# Fitting an antibody to a putative bacterial zinc protease

A polar, loop-rich surface poses a chemical problem: its groups are already content in water, and a binder has to compensate for the water it displaces. The target here, a putative ATP-dependent zinc protease domain-containing protein from Gammaproteobacteria, presented such a site. Much of it came from an N-terminal stretch rich in threonine and glutamate, and from a short helix and tail at the C-terminus.

Target sequence: MSEVTTGETTSVCQHGDRYILGNREMTHQIDHHAVNLTTLIDSGSTLSSMDPRDIEVKTHTNGSRWVYFNIPKDDHQAQMLRLVKPLKRYAWIQTHSGKPTKRPVIETAISLGPITTTTAFSLTERSAFNEKILLGKNTLDGIALIDPSSDYLLQHGCL

Starting antibody Fv: VH: QVQLVQSGAEVKKPGASVKVSCKASGYTFTSYAIQWVRQAPGQGLEWVGWINPRIGYTFYAQKFRGRVTMTRDTSISTAYMELSRLRSDDTAVYYCARLVRTRHGFALDYWGRGTLVTVSS VL: QAVLTQPPSVSGAPGQRVTISCTGSSSSISSGLDFHWYQQLPGTAPKLLIYGNNNRPHGVPDRFSGSKSGTSASLAITGLQAEDEADYYCQSLDISLNQRVFGGGTQLTVL

Here is the predicted structure of the unmutated complex.
């Protein structure tokens, strides 16, 4: 541990095989498409979520159900990414100000820094927040520990 | 006692590649990221990218994507930056620097002396 | 379009106070991000001067100080000395590009 220049104890960026994440990290891929989206890291949520636009659930001729939806490519929302994913299930999503709502759940790959994982997301409105992606316990379990005093650890190159 | 010792100056022609080395000493090489920054003559500092020496993960500035490759050899505590398809506007001093995380954020606390790369016909 | 804008030059007489501004683009610099400052003496590599907005590394005189307001930062140098003649760079993280960014640099001349 080298502290000569700053005089401070350096902070840990890794614990074993788990990454240490801040409150916010940047997602750089969804479903193998490039994006740049601020992502809320939330150990208080059991299921990850995305805030989509133009959701349609369609039954294809073979009886399978598919979810069509748009997500922004970046935080400025100037461009949209159109995704088509199998409907995995529905989930009841509790809101602070209303009754639980029934939301589609899809699975897709997501990447943050060196992390690439396939996980489930509810497609639920987050209009009160700037972050269009939230990673909950279903995604973080076994992959990450959270440092609540930090943001963007992966983008800083924290080890 | 922390040192980052860089390879010597290079003269290259357009279209060639250059590989600059940065040997670390005085600390645990795999515990700190290495950042690469360049400075064209008479110009400011421009960030090129970084490497996590423990796992080899890299991230490059968009301007250099497709032309830069950063690697390391942990057995000799050395980081490398290779820039390909060189152009005259790649003429610059290339620095390596160590990234430290503190409770007050991140900083480049030790820098190499720089490697001048000159690209001319 | 500069993400971090610094004046190209500032000057002062020995003993005086000078400030160097670093203005961040609000589209690229979040108000929660820290600023760092580097001093580059002629013919040398940059050296860390201020980190985390207002912290001095060991060996940096207390006449150097930093501050932050929103997406902008300022470096102040009091008791200006001839040896302070150098280029000064601010640095932060550009969230929109996921990369570090430096200001254009400020040449300080001591008269």
């Amino acid at each position: 541990m080298s502290e000569v220049t700053t005089g401070e104890t350096t902070s840990v960026c890794q614990h074993g095989d788990r990454y240490i994440l801040g409150n916010r990290e940047m997602t750089h891929q969804i479903d193998h498409h490039a994006v740049n989206l601020t992502t809320l890291i939330d150990s208080g949520s059991t299921l990850s979520s995305m805030d989509p636009r133009d959701i349609e659930v369609k039954t294809h001729t073979n009886g399978s159900r598919w979810v069509y939806f748009n997500i922004p490519k970046d935080d400025h929302q100037a461009q949209m990414l159109r995704l088509v994913k199998p409907l995995k299930r529905y989930a009841w999503i509790q809101t602070h100000s209303g009754k639980p709502t029934k939301r589609p759940v899809i699975e897709t790959a997501i990447s943050l820094g060196p992390i690439t994982t396939t996980t489930a997301f509810s497609l639920t409105e987050r209009s009160a927040f700037n972050e269009k992606i939230l990673l909950g316990k279903n995604t973080l379990d076994g992959i990450a520990l959270i440092d609540p005093s930090s943001d963007y650890l992966l983008q800083h190159g924290c080890l | 006692q922390v040192q980052l010792v860089q390879s010597g100056a290079e003269v290259k022609k357009p279209g060639a590649s250059v590989k600059v080395s940065c040997k670390a000493s005085g600390y645990t090489f795999t515990s700190y990221a290495i950042q690469w920054v360049r400075q064209a003559p008479g110009q400011g500092l421009e960030w090129v990218g970084w490497i996590n020496p423990r796992i080899g993960y890299t991230f490059y500035a968009q301007k250099f994507r497709g032309r830069v490759t950063m690697t390391r050899d942990t057995s000799i505590s050395t980081a490398y930056m290779e820039l390909s398809r060189l152009r005259s506007d790649d003429t610059a001093v290339y620095y390596c620097a160590r990234l430290v995380r503190t409770r007050h954020g991140f900083a480049l606390d030790y820098w190499g002396r720089g490697t001048l790369v000159t690209v001319s016909s | 379009q500069a993400v971090l804008t610094q004046p190209p030059s500032v000057s002062g007489a020995p003993g005086q106070r000078v400030t160097i501004s670093c203005t961040g683009s609000s589209s690229s610099i979040s108000s929660g991000l820290d600023f760092h400052w580097y001093q580059q003496l002629p013919g040398t590599a940059p050296k860390l001067l201020i980190y985390g907005n207002n912290n001095r590394p060991h060996g940096v005189p207390d006449r150097f100080s930093g501050s932050k307001s929103g997406t902008s930062a300022s470096l102040a140098i009091t008791g200006l000395q001839a040896e302070d003649e150098a280029d000064y760079y601010c640095q932060s993280l550009d969230i929109s590009l996921n990369q570090r960014v430096f200001g254009g640099g400020t040449q300080l001349t001591v008269l």

All structures and binding effects described here were computed, not measured. Antibody residues carry the prefix VH or VL and are numbered sequentially along each chain, while residues without a prefix belong to the target. Each candidate was made from, and compared with, the best design so far, called the baseline.

## 1. VH Y57W

For the VH Y57W variant, binding was expected to be much weaker than the baseline's. The CDR-H2 tyrosine had rested against G113 and P114 and hydrogen-bonded to the G113 backbone. Tryptophan kept that packing and reached G157 and C158, but lost the bond. VH I55 also left P114, and VH R101 lost its backbone bond to S11. The extra surface apparently could not repay these losses.

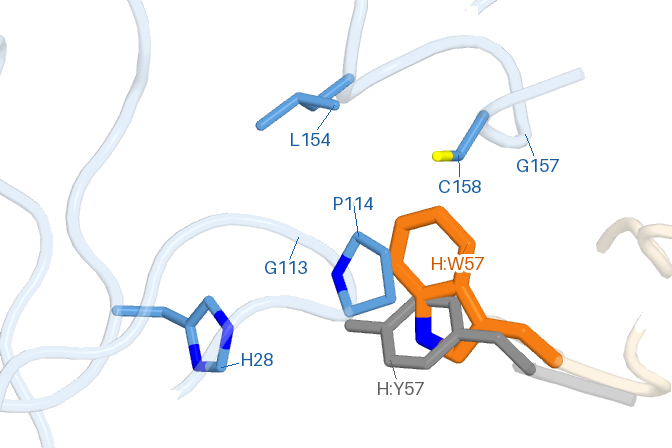
VH Y57W near G113, P114, G157 and C158, with the old side chain gray, the new one orange and target residues blue. In every panel, a dashed line is a polar contact in that particular model; a bond that most other predictions lack is treated as absent in the text.

## 2. VH Q35H

The modelled complex bearing VH Q35H was likely no different in strength from the baseline's. Glutamine in CDR-H1 had only grazed H156, whereas histidine hydrogen-bonded to its backbone. Bonds also appeared elsewhere, but VL R100 stopped packing against H156. The changes may have cancelled out, and the swap was not kept.

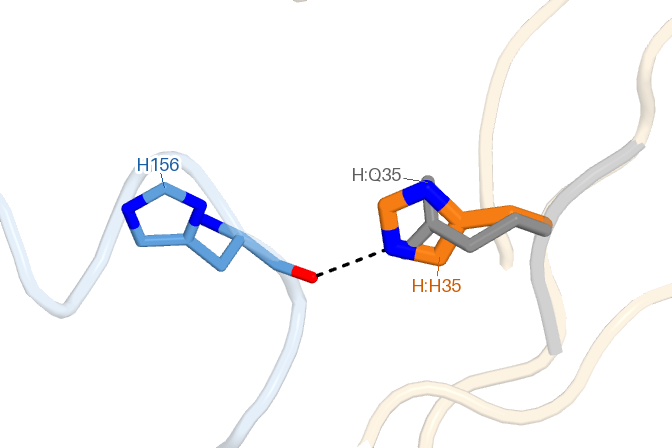
VH Q35H beside target residue H156.

## 3. VL L93V

Predicted binding after VL L93V was, tentatively, much reduced. The CDR-L3 leucine had made only glancing contact with Y152, Q155 and H156. With the shorter, beta-branched valine, the complex could not be modelled reliably, so no contacts were available to explain the loss.

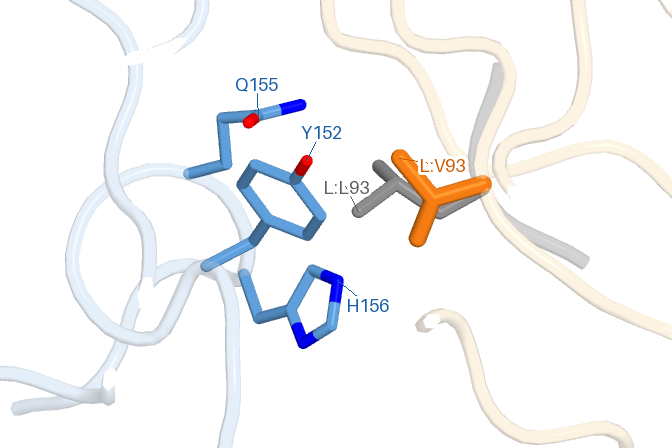
VL L93V with target residues Y152, Q155 and H156.

## 4. VL L97I

VL L97I was flagged for a possible gain in predicted affinity. Leucine and isoleucine alike merely brushed N36 from CDR-L3, so the local contact did not explain it. Farther away, VH Y110 gained packing against E3 and VL K47 against V4, while VH R54 traded a hydrogen bond to Q14 for one to the L159 backbone. The altered branching may have subtly reseated the antibody. This candidate became the baseline.

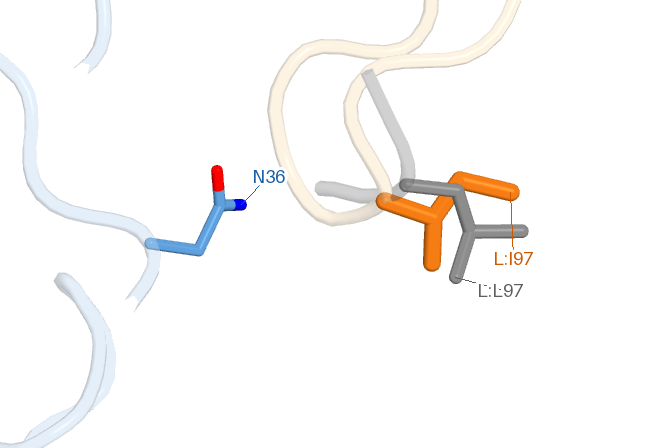
VL L97I beside target residue N36.

## 5. VL Y51K

Where VL Y51K was made, predicted affinity fell steeply. This framework tyrosine had lain against T6 and E8 in the N-terminal stretch and hydrogen-bonded to E8. Lysine might seem a natural partner for glutamate, yet it made no lasting target contact. The antibody shifted, and VH V100 and VH R101 lost contacts with T10 and S11, respectively. A flexible chain seemingly could not provide the ring's flat support.

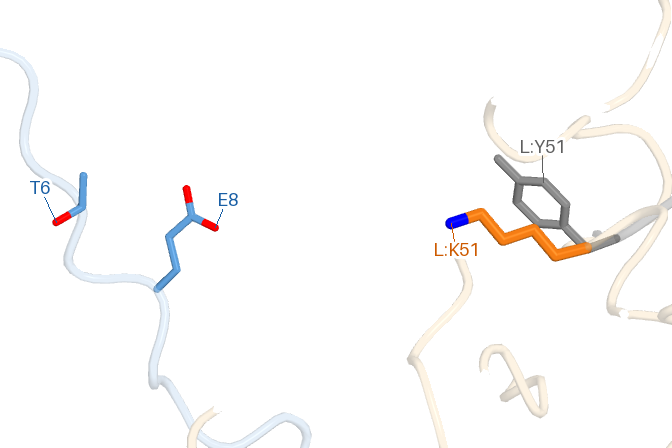
VL Y51K with target residues T6 and E8.

## 6. VH R54Q

VH R54Q probably impaired binding severely, according to the prediction. The CDR-H2 arginine had leaned on Q14 while hydrogen-bonding to the backbone of L159, the target's last residue. Glutamine, shorter and neutral, hardly reached Q14 and lost the bond. VH W50 and VH N52 also lost bonds to the Q155 and G157 backbones, suggesting that arginine helped hold the whole tail against this loop.

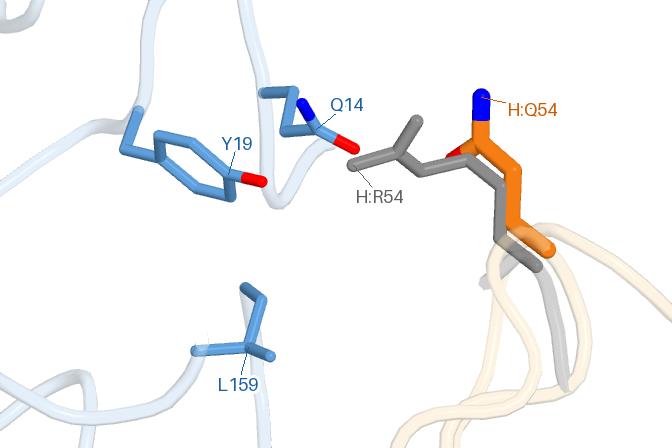
VH R54Q with target residues Q14, Y19 and L159.

## 7. VL Y51R

For the VL Y51R variant, expected binding was far weaker than the baseline's. Arginine only skimmed T6 and G7, replacing neither the tyrosine's packing nor its bond to E8. The antibody moved, gaining some CDR-H3 contacts while losing CDR-H2 contacts with Q155, H156 and G157. Both cationic replacements had failed to engage E8, which suggested that shape mattered more here than opposite charge.

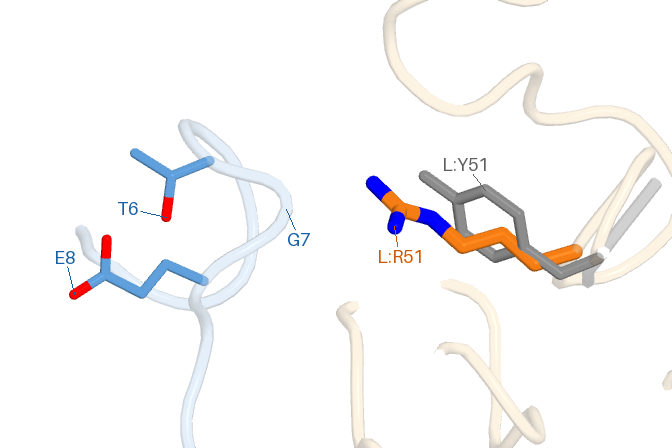
VL Y51R with target residues T6, G7 and E8.

## 8. VL R100Q

The modelled complex bearing VL R100Q was likely much tighter than the baseline's. The CDR-L3 arginine had packed against H156 and hydrogen-bonded to it. Glutamine bonded instead to the backbone of Q155, in the short helix. VL L93 now settled against Q155, and VH N52 gained a bond to the L159 backbone. A compact, neutral amide plausibly let the helix and tail sit better without the cost of burying a charge. The swap joined VL L97I in the baseline.

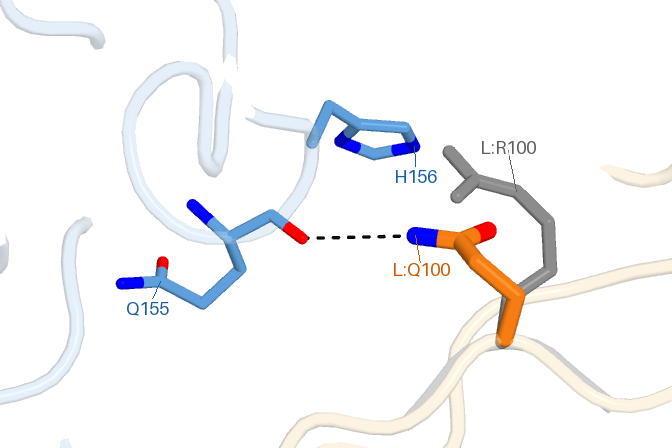
VL R100Q with target residues Q155 and H156.

## 9. VL L93W

After VL L93W, computed binding was reduced, tentatively. Leucine by now packed against Y152 and Q155, and tryptophan added M26 and H156. However, VL N98 lost its own contact with M26, and VH Q35 lost a bond it had acquired to the H156 backbone. The indole may have crowded its neighbors. Together with valine's result, this suggested a space fitted to leucine.

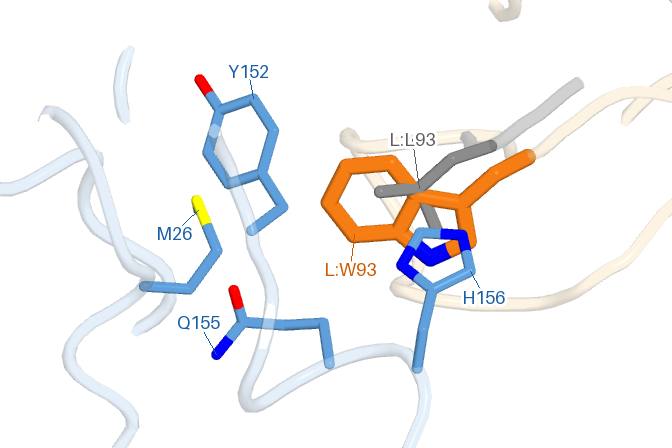
VL L93W with target residues M26, Y152, Q155 and H156.

## 10. VH F106Y

VH F106Y was flagged as possibly neutral for predicted affinity. The CDR-H3 phenylalanine had nestled among L153, H156 and C158. Tyrosine exchanged the C158 contact for one with D151 and hydrogen-bonded to the D151 and L153 backbones. A hydroxyl must shed water to enter an interface, so those bonds may only have covered that cost. The baseline kept phenylalanine.

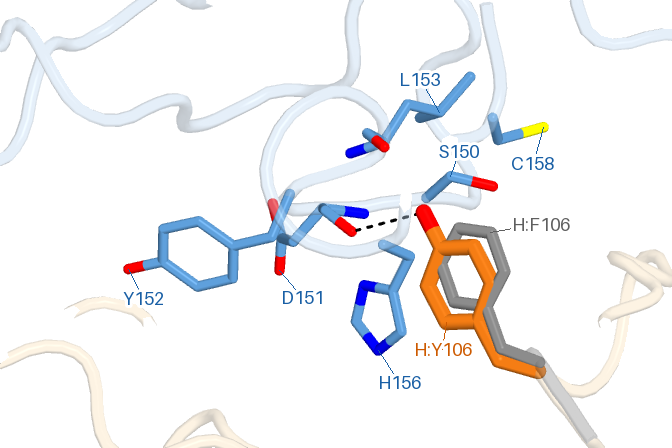
VH F106Y with target residues D151, L153, H156 and C158.

## 11. VH W50T

With VH W50T in place, modelled affinity slipped. The CDR-H2 tryptophan had spanned Q155, H156 and G157 and hydrogen-bonded to the Q155 backbone. Threonine scarcely reached H156. VH F59 picked up packing against the same stretch, but VH A33 and VH Q35 lost contacts there. The neighboring ring apparently could not replace an indole, which offers both a broad face and a hydrogen-bond donor.

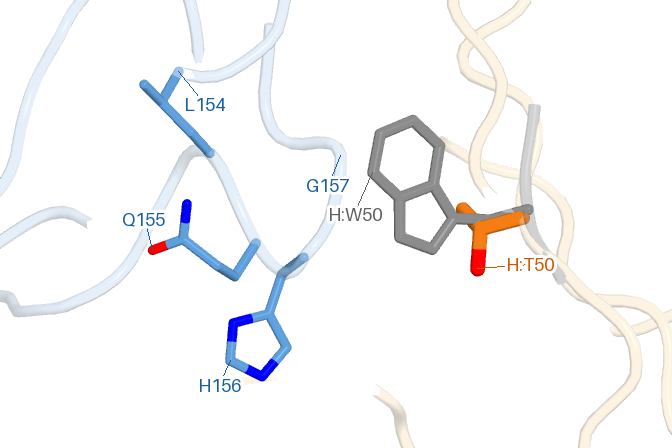
VH W50T with target residues Q155, H156 and G157.

## 12. VH R54T

By the prediction, VH R54T probably weakened binding greatly. Threonine kept only a faint touch on Q14 and lost arginine's bond to the L159 backbone, and VH N52 lost its bond there too. As with glutamine, a shorter polar side chain seemed unable to secure the end of the tail.

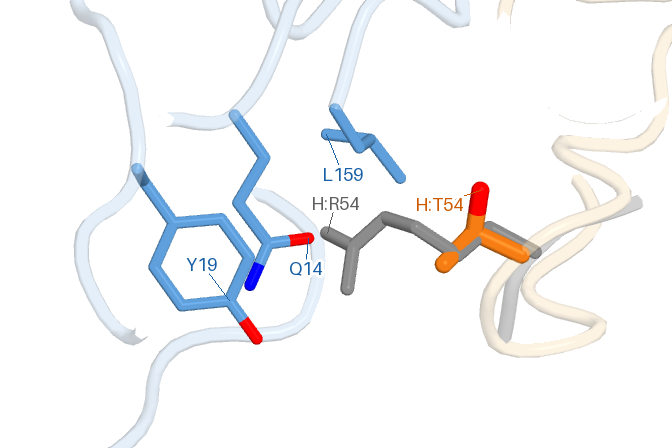
VH R54T with target residues Q14, Y19 and L159.

## 13. VH R101Q

Binding of the VH R101Q variant was expected to fall far below the baseline's. This CDR-H3 arginine had formed a salt bridge with D147, hydrogen-bonded to S150 and the V12 backbone, and paired its own backbone with that of S11. It had also packed against S11, L153 and C158, thus linking both ends of the target chain. Glutamine retained only packing against S11 and L153. The network appeared to need arginine's reach, charge and spread of donors.

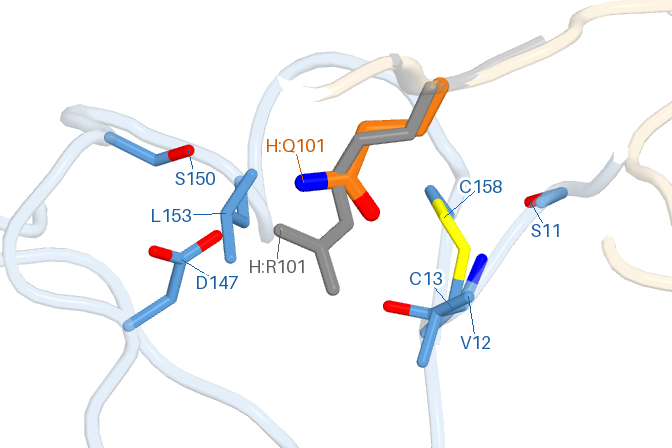
VH R101Q with target residues S11, V12, D147, S150, L153 and C158.

## 14. VH H104R

The computed complex bearing VH H104R was likely much looser than the baseline's. The CDR-H3 histidine had packed against E8 and hydrogen-bonded to it. Arginine kept the packing and formed a salt bridge, which looked favorable in isolation. Yet VH Y110 and VL K47 lost their packing against E3 and V4, and VH N52 lost its bond to L159. Accommodating the longer side chain may have unsettled both termini.

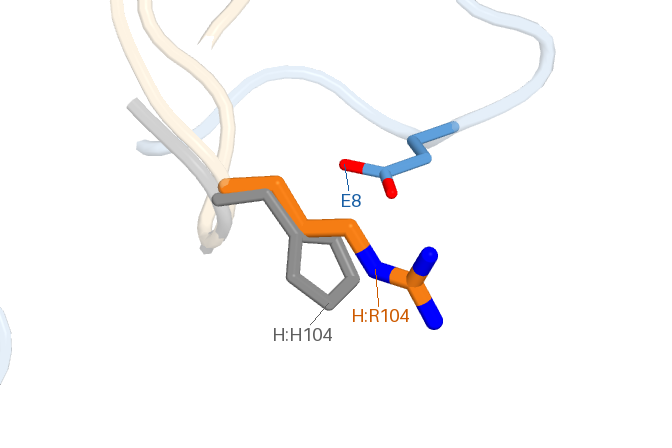
VH H104R beside target residue E8.

## 15. VH Y57W

Predicted binding after VH Y57W, now on the baseline carrying VL L97I + VL R100Q, was tentatively judged much reduced. Tryptophan kept the packing against G113, P114 and L159 and added L154 and G157, but again gave up the G113 backbone bond. VH N52 and VH R54 both lost their bonds to L159. In both backgrounds, the larger ring seemed to gain surface at the expense of well-placed hydrogen bonds.

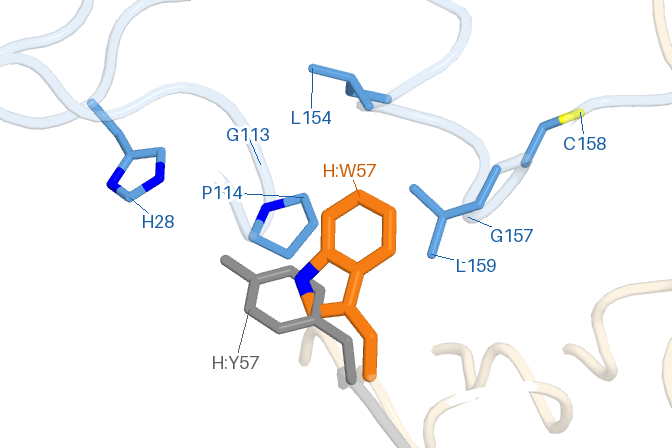
VH Y57W with target residues G113, P114, L154, G157 and L159.

## 16. VL S27R

VL S27R was flagged as possibly making no difference to computed affinity. This CDR-L1 position hydrogen-bonded to H76 through its own backbone, which arginine did just as serine had. The new side chain added no contact, probably explaining the indifference, and the swap was not carried forward.

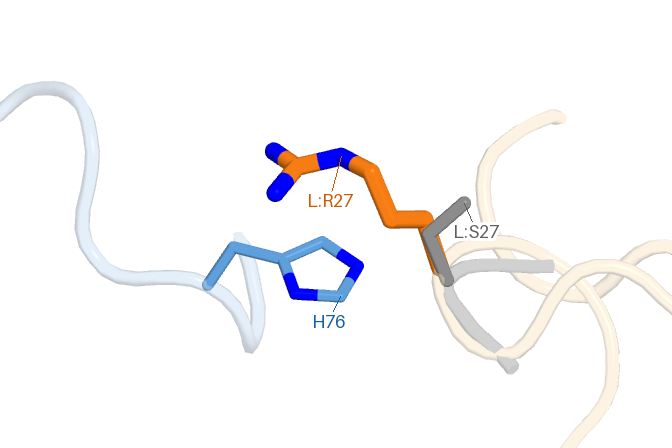
VL S27R beside target residue H76.

## 17. VH R54L

Where VH R54L was made, predicted affinity dropped. Leucine preserved the packing against Q14, but its side chain could not hydrogen-bond to L159. The bonds from VH N52 to L159 and from VH R101 to S150 also disappeared. The loss was milder than with glutamine or threonine, suggesting that arginine's packing and its polar tip each contributed.

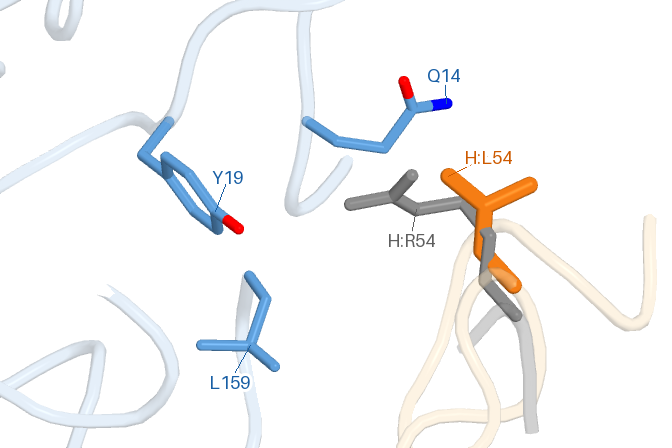
VH R54L with target residues Q14, Y19 and L159.

## The resulting design

The best design carried VL L97I + VL R100Q, both in CDR-L3. It was predicted to bind far better than the starting antibody, with a confidently modelled interface.

Final sequence: VH: QVQLVQSGAEVKKPGASVKVSCKASGYTFTSYAIQWVRQAPGQGLEWVGWINPRIGYTFYAQKFRGRVTMTRDTSISTAYMELSRLRSDDTAVYYCARLVRTRHGFALDYWGRGTLVTVSS VL: QAVLTQPPSVSGAPGQRVTISCTGSSSSISSGLDFHWYQQLPGTAPKLLIYGNNNRPHGVPDRFSGSKSGTSASLAITGLQAEDEADYYCQSLDISINQQVFGGGTQLTVL

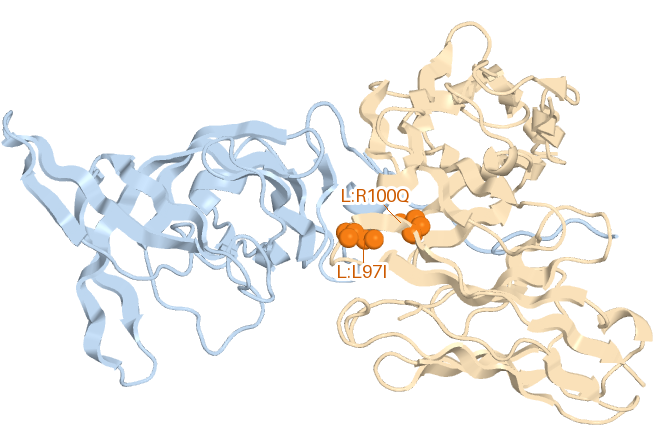
The whole final complex, with the target pale blue, the antibody pale orange and the side chains changed by VL L97I + VL R100Q as orange spheres.

## What this target wants from a binder

The predictions favored holding both ends of the target chain at once. Arginine at VH 101 linked S11 and V12 to D147 and S150, and arginine at VH 54 linked Q14 to L159. Along the N-terminal stretch, the preferred partners for E8 were rings able to hydrogen-bond: tyrosine at VL 51 and histidine at VH 104.

Around the C-terminal helix and tail, the predictions favored tryptophan at VH 50, leucine at VL 93 and a neutral glutamine at VL 100, with tyrosine at VH 57 bonding to the nearby G113 backbone. Isoleucine was preferred at VL 97, probably for indirect reasons. There was latitude for phenylalanine or tyrosine at VH 106, glutamine or histidine at VH 35, and serine or arginine at VL 27.

The predictions argued against shortening either bridging arginine, shrinking VH W50, enlarging VH Y57, resizing VL L93 or adding long cations simply because E8 was close. A new contact was a poor guide by itself, since swaps that added one while disturbing the surrounding network were often predicted to bind more weakly.